# Side-chain changes in a minibinder against D-aminoacyl-tRNA deacylase

The surface covered by the binder comprised an exposed β-strand edge, a neighbouring hydrophobic patch and a rim of loop and short helix. It belonged to D-aminoacyl-tRNA deacylase from Chloroflexota, and the binder was a 63-residue miniprotein.

Target sequence: MKALIQRVSSGSVEVDKKIVGSINKGLVIFIGITHNDSEKEINYLTNKILNLRIFGDENTDNFEKSVLDNQGELLIISQFTLYGDTKKGRRPSFVNSAKSDYAYQIYNKFVEKLREEQIKVETGIFGAKMTVNIVNEGPVTLILDSN

Starting binder: QPLLKNVDEKIVVTNPRETLTLLIDEEAGEIEVTVQWRGEEPRTLVTPASKFIEARDYLEARR

Co-folded model of the target and the binder:
Amino acid sequence: MKALIQRVSSGSVEVDKKIVGSINKGLVIFIGITHNDSEKEINYLTNKILNLRIFGDENTDNFEKSVLDNQGELLIISQFTLYGDTKKGRRPSFVNSAKSDYAYQIYNKFVEKLREEQIKVETGIFGAKMTVNIVNEGPVTLILDSN
Amino acid sequence: QPLLKNVDEKIVVTNPRETLTLLIDEEAGEIEVTVQWRGEEPRTLVTPASKFIEARDYLEARR
């Protein structure tokens, strides 16, 4: 499982020109799911995301606080292209089968795991055509890999 | 005026120095990357979607 994490002052996701998820200061998280991902990968990434110190005090950017410490918010976006590394993109017939069933189950478990914490968790719509708007703060962009 | 024939996802990233727009065709495995730096004309490139993470840096290196 891979996560592309962006520190934001705000973020939103639109489907059919309607906002379906919106956050203020926090993290926008693009998650990519592969065939072998399980609860182990979910637990690793969710704990890492929640406790990673990439927030500073209001006057300094000193990386002293996690998103939990900073009372930040999370916007979770499914992004299948994260597993398209340096190789060609996924083929439609093969990718569509894997994406709809297994990836959706892992995605829902990932979101549910984050929602166990005292933190606002917003999402897009899995498999929908989405427009994601991000105001990056920093910039701070990180890649986490559960493998 | 997208160069891609089909757009499944659009991502717009903004900070005080630039606007980054990513248009993704998941089926074709392609991404259209547009960067507009403050005071400059926008620059656009189509690349394999595997360059999603590197897309901005790819254009910055060509500045």

All structures were computed, and the effect of each change was inferred from modelling rather than measured.

Initially, binder Lys10, Val12 and Thr14 formed backbone hydrogen bonds along the target strand from Met130 to Asn136. Between them, binder Ile11 rested on target Phe30 and Val132, and binder Val13 on target Ile134. Each round altered the best design so far, termed the parent.

## The helix and the paired strand

Round 1 combined S50H and I53Y, and predicted affinity was lower. Binder Ser50 had lain against target Gly84 and Asp85, and Ile53, in the binder's helix, against target Ile143. The larger rings may have crowded these sites, although the variant could not be placed reliably.

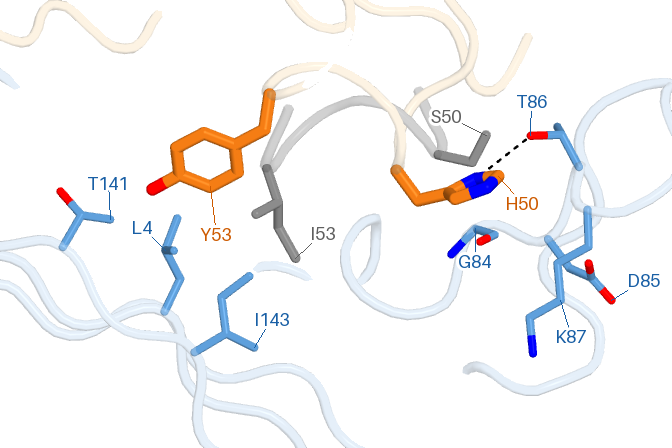
S50H and I53Y near target Gly84, Asp85 and Ile143, with old side chains gray, new ones orange and target residues blue. Each close-up shows one of several predicted models, with close polar atoms joined by dashes; a bond that most other predictions lack is treated as absent in the text.

With I11T and F52V in round 2, predicted affinity was far lower. Binder Ile11 had covered target Phe30 and Val132, and binder Phe52 had met target Leu4. No dependable pose remained, plausibly because both changes removed hydrophobic surface.

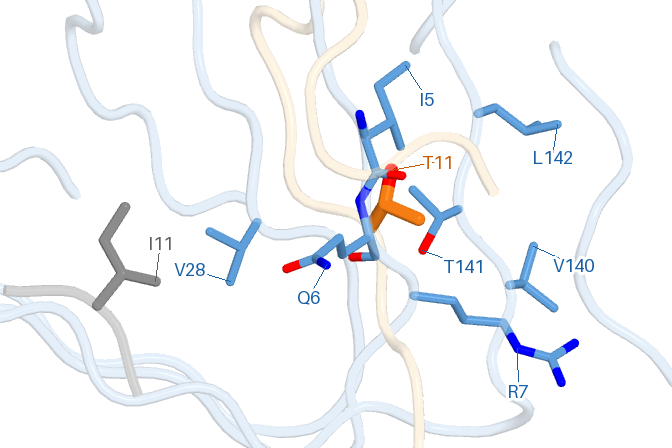
I11T, overlaid on the parent's pose, with target Gln6, Val28 and Thr141.

Round 3 introduced V7G, K10S and I11L, which also gave far lower predicted affinity. Binder Val7 had only grazed target Lys129, whereas binder Lys10 had lain across target Thr131, next to the Ile11 contact. The binding mode became uncertain, perhaps because glycine added flexibility and leucine lacks isoleucine's strand-favouring β-branch.

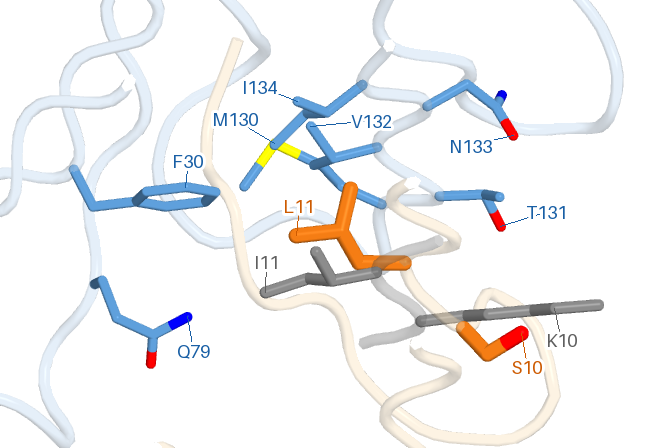
K10S and I11L, overlaid on the parent's pose, beside target Phe30, Thr131 and Val132.

After D8E and K10F in round 4, predicted affinity was much lower. Binder Asp8 had brushed target Ala128 to Met130, just before the pairing made by binder Lys10. Both replacements could in principle keep backbone hydrogen bonds, and without a reliable pose the loss went unexplained.

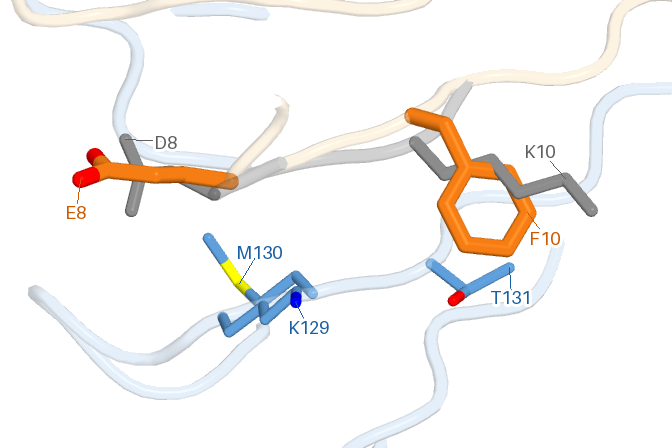
D8E and K10F beside target Lys129, Met130 and Thr131.

Round 5 paired V12L with S50T and lowered predicted affinity. The backbone of binder Val12 had bonded to target Val132 and Ile134, while binder Ser50 sat at the rim. Weaker strand preference or crowding near target Gly84 might explain the poorly defined complex. The starting design remained the parent.

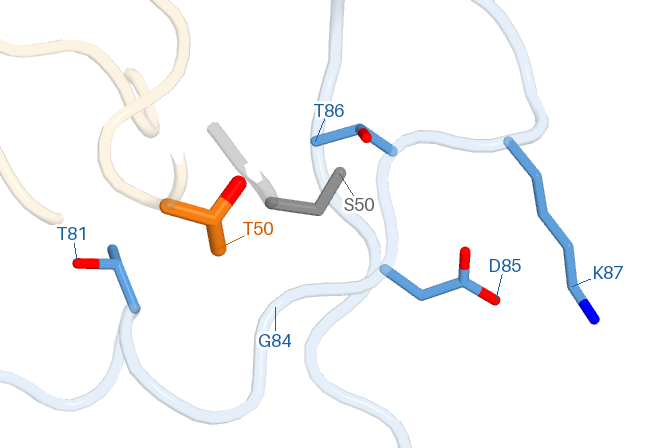
S50T near target Thr81, Gly84 and Asp85.

## The strand edge and its supporting sheet

In round 6, E9M and E26R gave higher predicted affinity, and both were carried forward. Binder Glu9 had hydrogen-bonded to target Gln79 and leaned on target Met130; methionine kept only the latter contact, a suitable one for a nonpolar chain. Binder position 26 exchanged a salt bridge with target Lys99 for a hydrogen bond to the backbone of target Ala128. Binder Asp8 also gained backbone pairing with target Met130. This longer pairing may have helped, but neither change was tested alone.

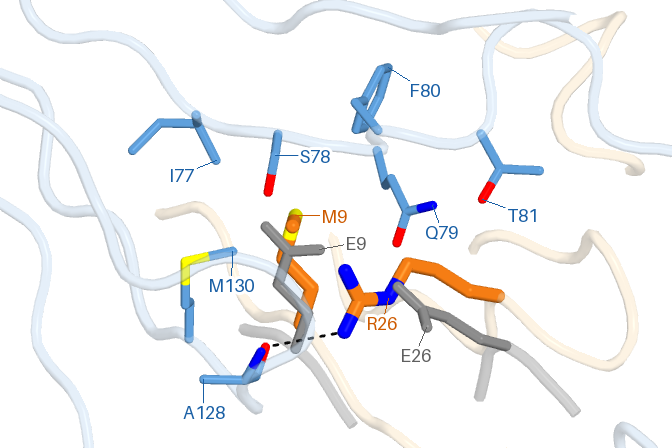
E9M and E26R among target Gln79, Phe80, Ala128 and Met130.

Round 7 applied K10E and I11Q to the new parent, and predicted affinity fell sharply. One change reversed the charge beside target Thr131, and the other put a polar amide where isoleucine had met target Phe30 and Val132. Either could account for the absence of a convincing pose.

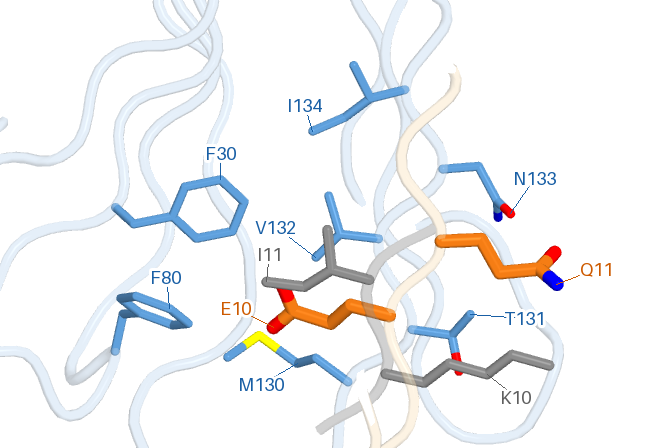
K10E and I11Q, overlaid on the parent's pose, near target Phe30, Thr131 and Val132.

W37F, V46I and T47I, made in round 8, left predicted affinity far lower. These residues of the binder's third and fourth strands had made no consistent target contact, so contacts did not explain the loss of a defined pose. An effect on the binder's fold was possible.

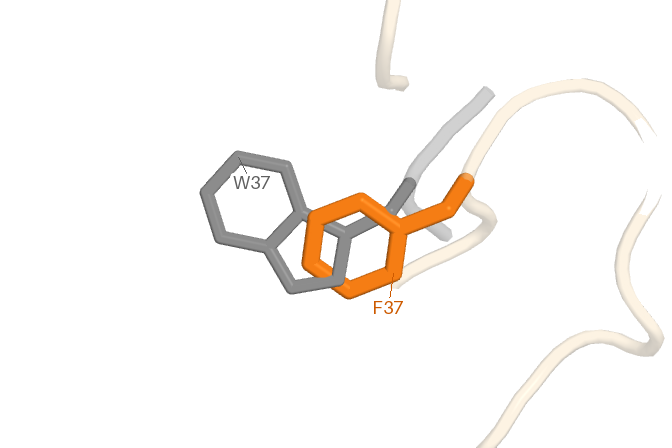
W37F, overlaid on the parent's pose, with no target residue near enough to draw.

For I11R and I53T in round 9, predicted affinity was again far lower. Binder Ile53 only skimmed target Ile143 in this parent, whereas binder Ile11 sat on target Phe30 and Val132. Burying a charge there seemed the likelier cost, although the changes were not separated and the pose was unreliable.

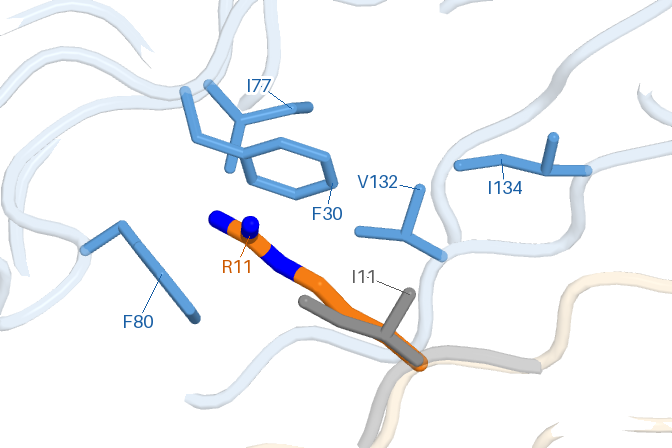
I11R, overlaid on the parent's pose, near target Phe30, Ile77 and Val132.

Round 10 brought together V13S, T14Y and E27F, with much lower predicted affinity. Binder Val13 had rested on target Ile134 and Asn136, binder Thr14 had paired with their backbone, and binder Glu27 had lightly touched target Arg91 and Pro92. Serine may have given up useful nonpolar packing, but no trustworthy complex emerged to show it.

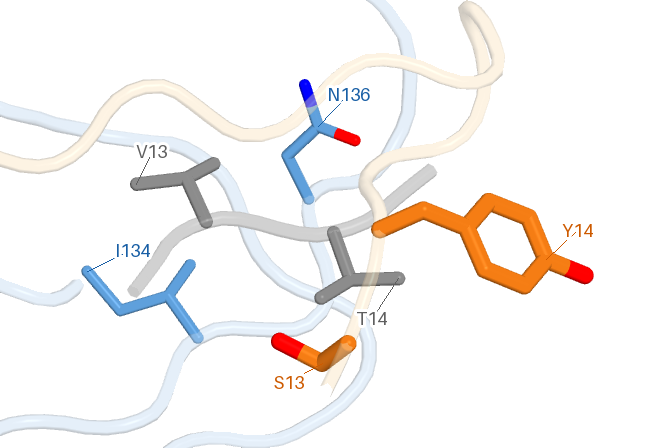
V13S and T14Y, overlaid on the parent's pose, beside target Ile134 and Asn136.

V12L returned in round 11 alongside I24D, and predicted affinity dropped steeply. Binder Val12 belonged to the paired strand, while Ile24, in the binder's second strand, had no lasting target contact. The variant could not be positioned with confidence, possibly because aspartate disturbed the binder's own packing.

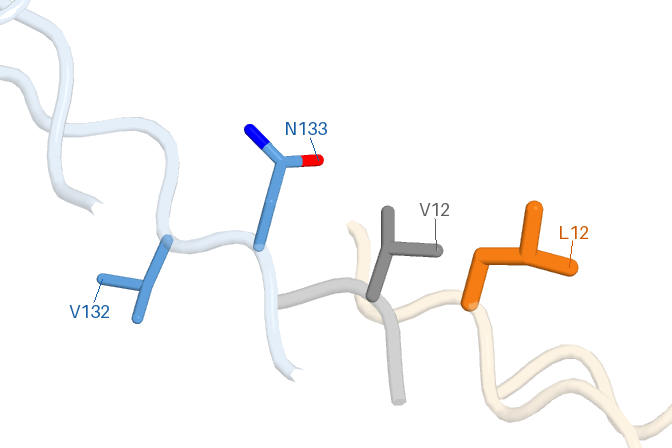
V12L, overlaid on the parent's pose, beside target Val132 and Asn133.

Round 12 tested T14W and A28Q; predicted affinity was lower, and the round 6 design remained the parent. Binder Trp14 kept the backbone bonds to target Ile134 and Asn136 and added packing on Val135, while binder position 28 lost a faint contact with target Thr86. These contacts offered no clear reason for the decline.

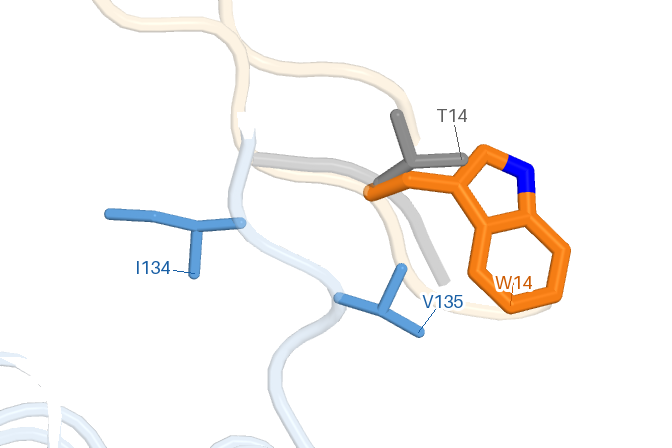
T14W beside target Ile134 and Val135.

## The helix face and the hydrophobic patch

With N6D, E18Y and R56F in round 13, predicted affinity was far higher, and the variant became the parent. Binder Arg56 had made no stable contact, but phenylalanine settled against target Leu4, Gln6 and Phe30. Binder Tyr18 just reached target Asn136 and Pro139, and binder position 6 stayed uninvolved.

The pose also shifted, bringing binder Met9 onto target Ile77, binder Phe52 onto target Phe30, and binder Asn15 into a hydrogen bond with target Asn136. An aromatic ring covering a largely nonpolar patch was the most plausible source of the gain, although no variant isolated it.

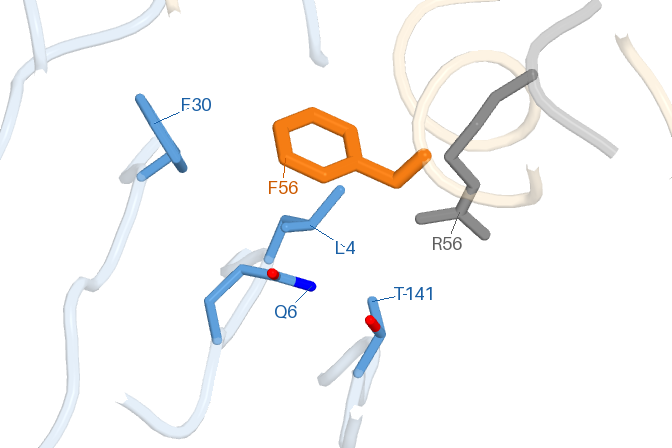
R56F near target Leu4, Gln6 and Phe30, with the old binder overlaid on the new pose.

Round 14 added I53V and L59P, which raised predicted affinity and were retained. Binder Ile53 had by then engaged target Leu4, Leu82 and Ile143, and valine kept Leu4 and Ile143. Binder position 59 had no persistent contact before or after. The smaller side chain may have suited the shifted pose, or proline may have altered the helix end; the contacts did not settle this.

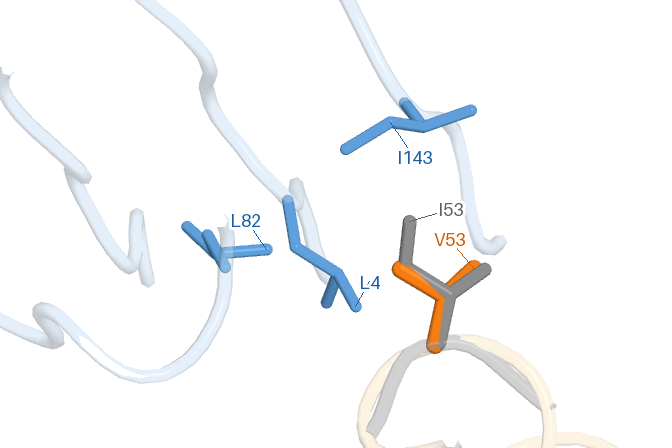
I53V beside target Leu4, Leu82 and Ile143.

## The scaffold and the strand margins

V33A and V46I, in round 15, left predicted affinity essentially unchanged and were not kept. Consistent with this, neither position in the binder's sheet engaged the target steadily with either side chain.

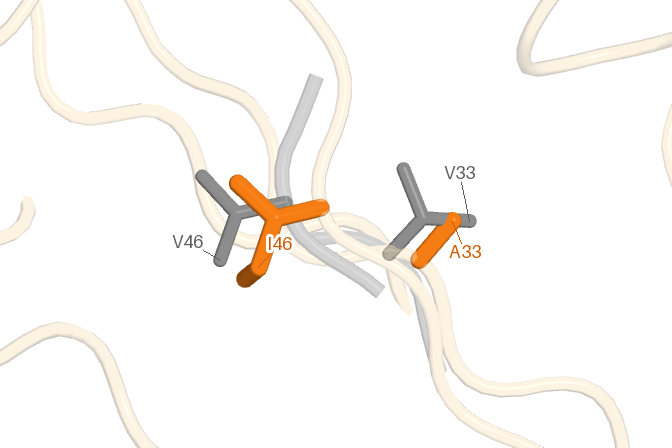
V33A and V46I, with no target residue near enough to draw.

In round 16, L3N and W37F gave about the same predicted affinity, so the parent stood. Both binder positions remained outside the regular contacts. The tolerance of W37F here and V46I in round 15 cast suspicion on T47I in round 8, although the combination or the different parent could also have mattered.

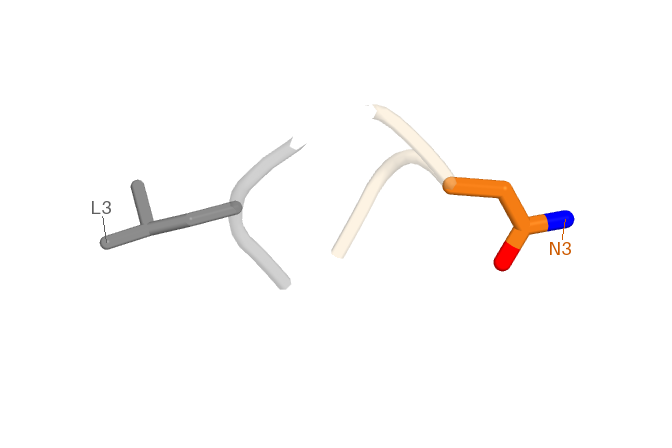
L3N, with the old binder overlaid on the new pose and no target residue near enough to draw.

Round 17 combined D8Y, V12K and R17H, and predicted affinity was far lower. Binder Asp8 had paired with target Met130, and binder Val12 with target Val132 and Ile134, while binder Arg17 had grazed target Pro139. Disturbed strand pairing was a reasonable inference, though the model found no secure placement.

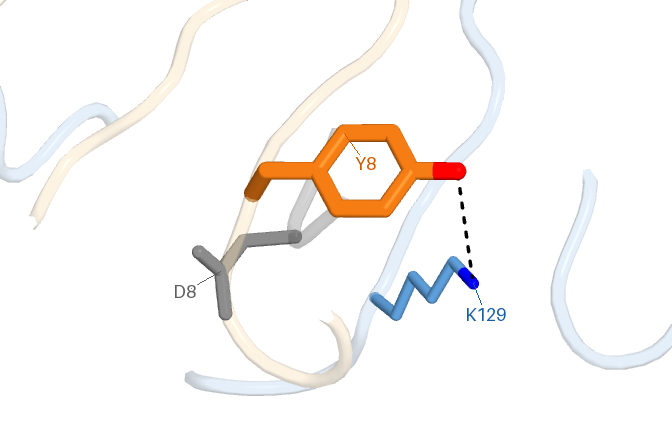
D8Y beside target Lys129.

## The interface as a whole

The best design arose in round 14 and carried N6D, E9M, E18Y, E26R, I53V, R56F and L59P. Its predicted affinity was far higher than at the start, and its interface was modelled with confidence.

Final binder: QPLLKDVDMKIVVTNPRYTLTLLIDREAGEIEVTVQWRGEEPRTLVTPASKFVEAFDYPEARR

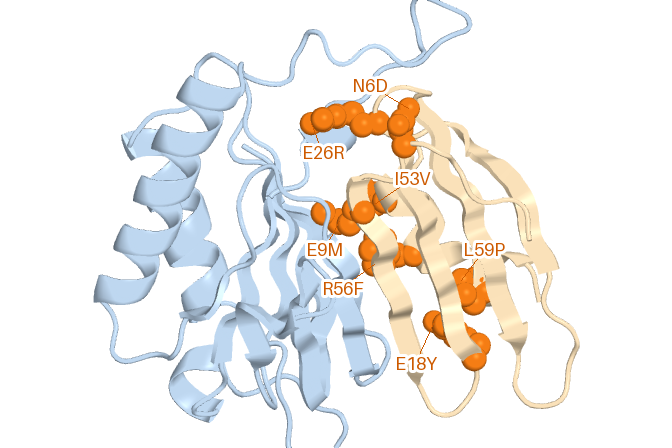
The final complex, with the target pale blue, the binder pale orange and side chains differing from the start as orange spheres.

The predictions favoured a binder strand paired through positions 8, 10, 12 and 14 with target Met130 to Asn136. Nonpolar Met9, Ile11 and Val13 between them covered target Phe30, Ile77, Met130 and Ile134. On the helix, the preferred arrangement was aromatic Phe52 and Phe56 with a compact Val53, together covering target Leu4, Phe30 and Ile143. At the rim, small binder residues Ala49 and Ser50 met target Thr81 and Gly84, and binder Arg26 ended up against target Phe80.

The predictions argued against polar or charged replacements of binder Ile11 and Val13, larger residues at position 50, and replacement of Lys10 or Val12. Each was tested only alongside other changes, but the overall pattern favoured preserving the centre of the paired strand and covering the adjacent patch with hydrophobic helix side chains.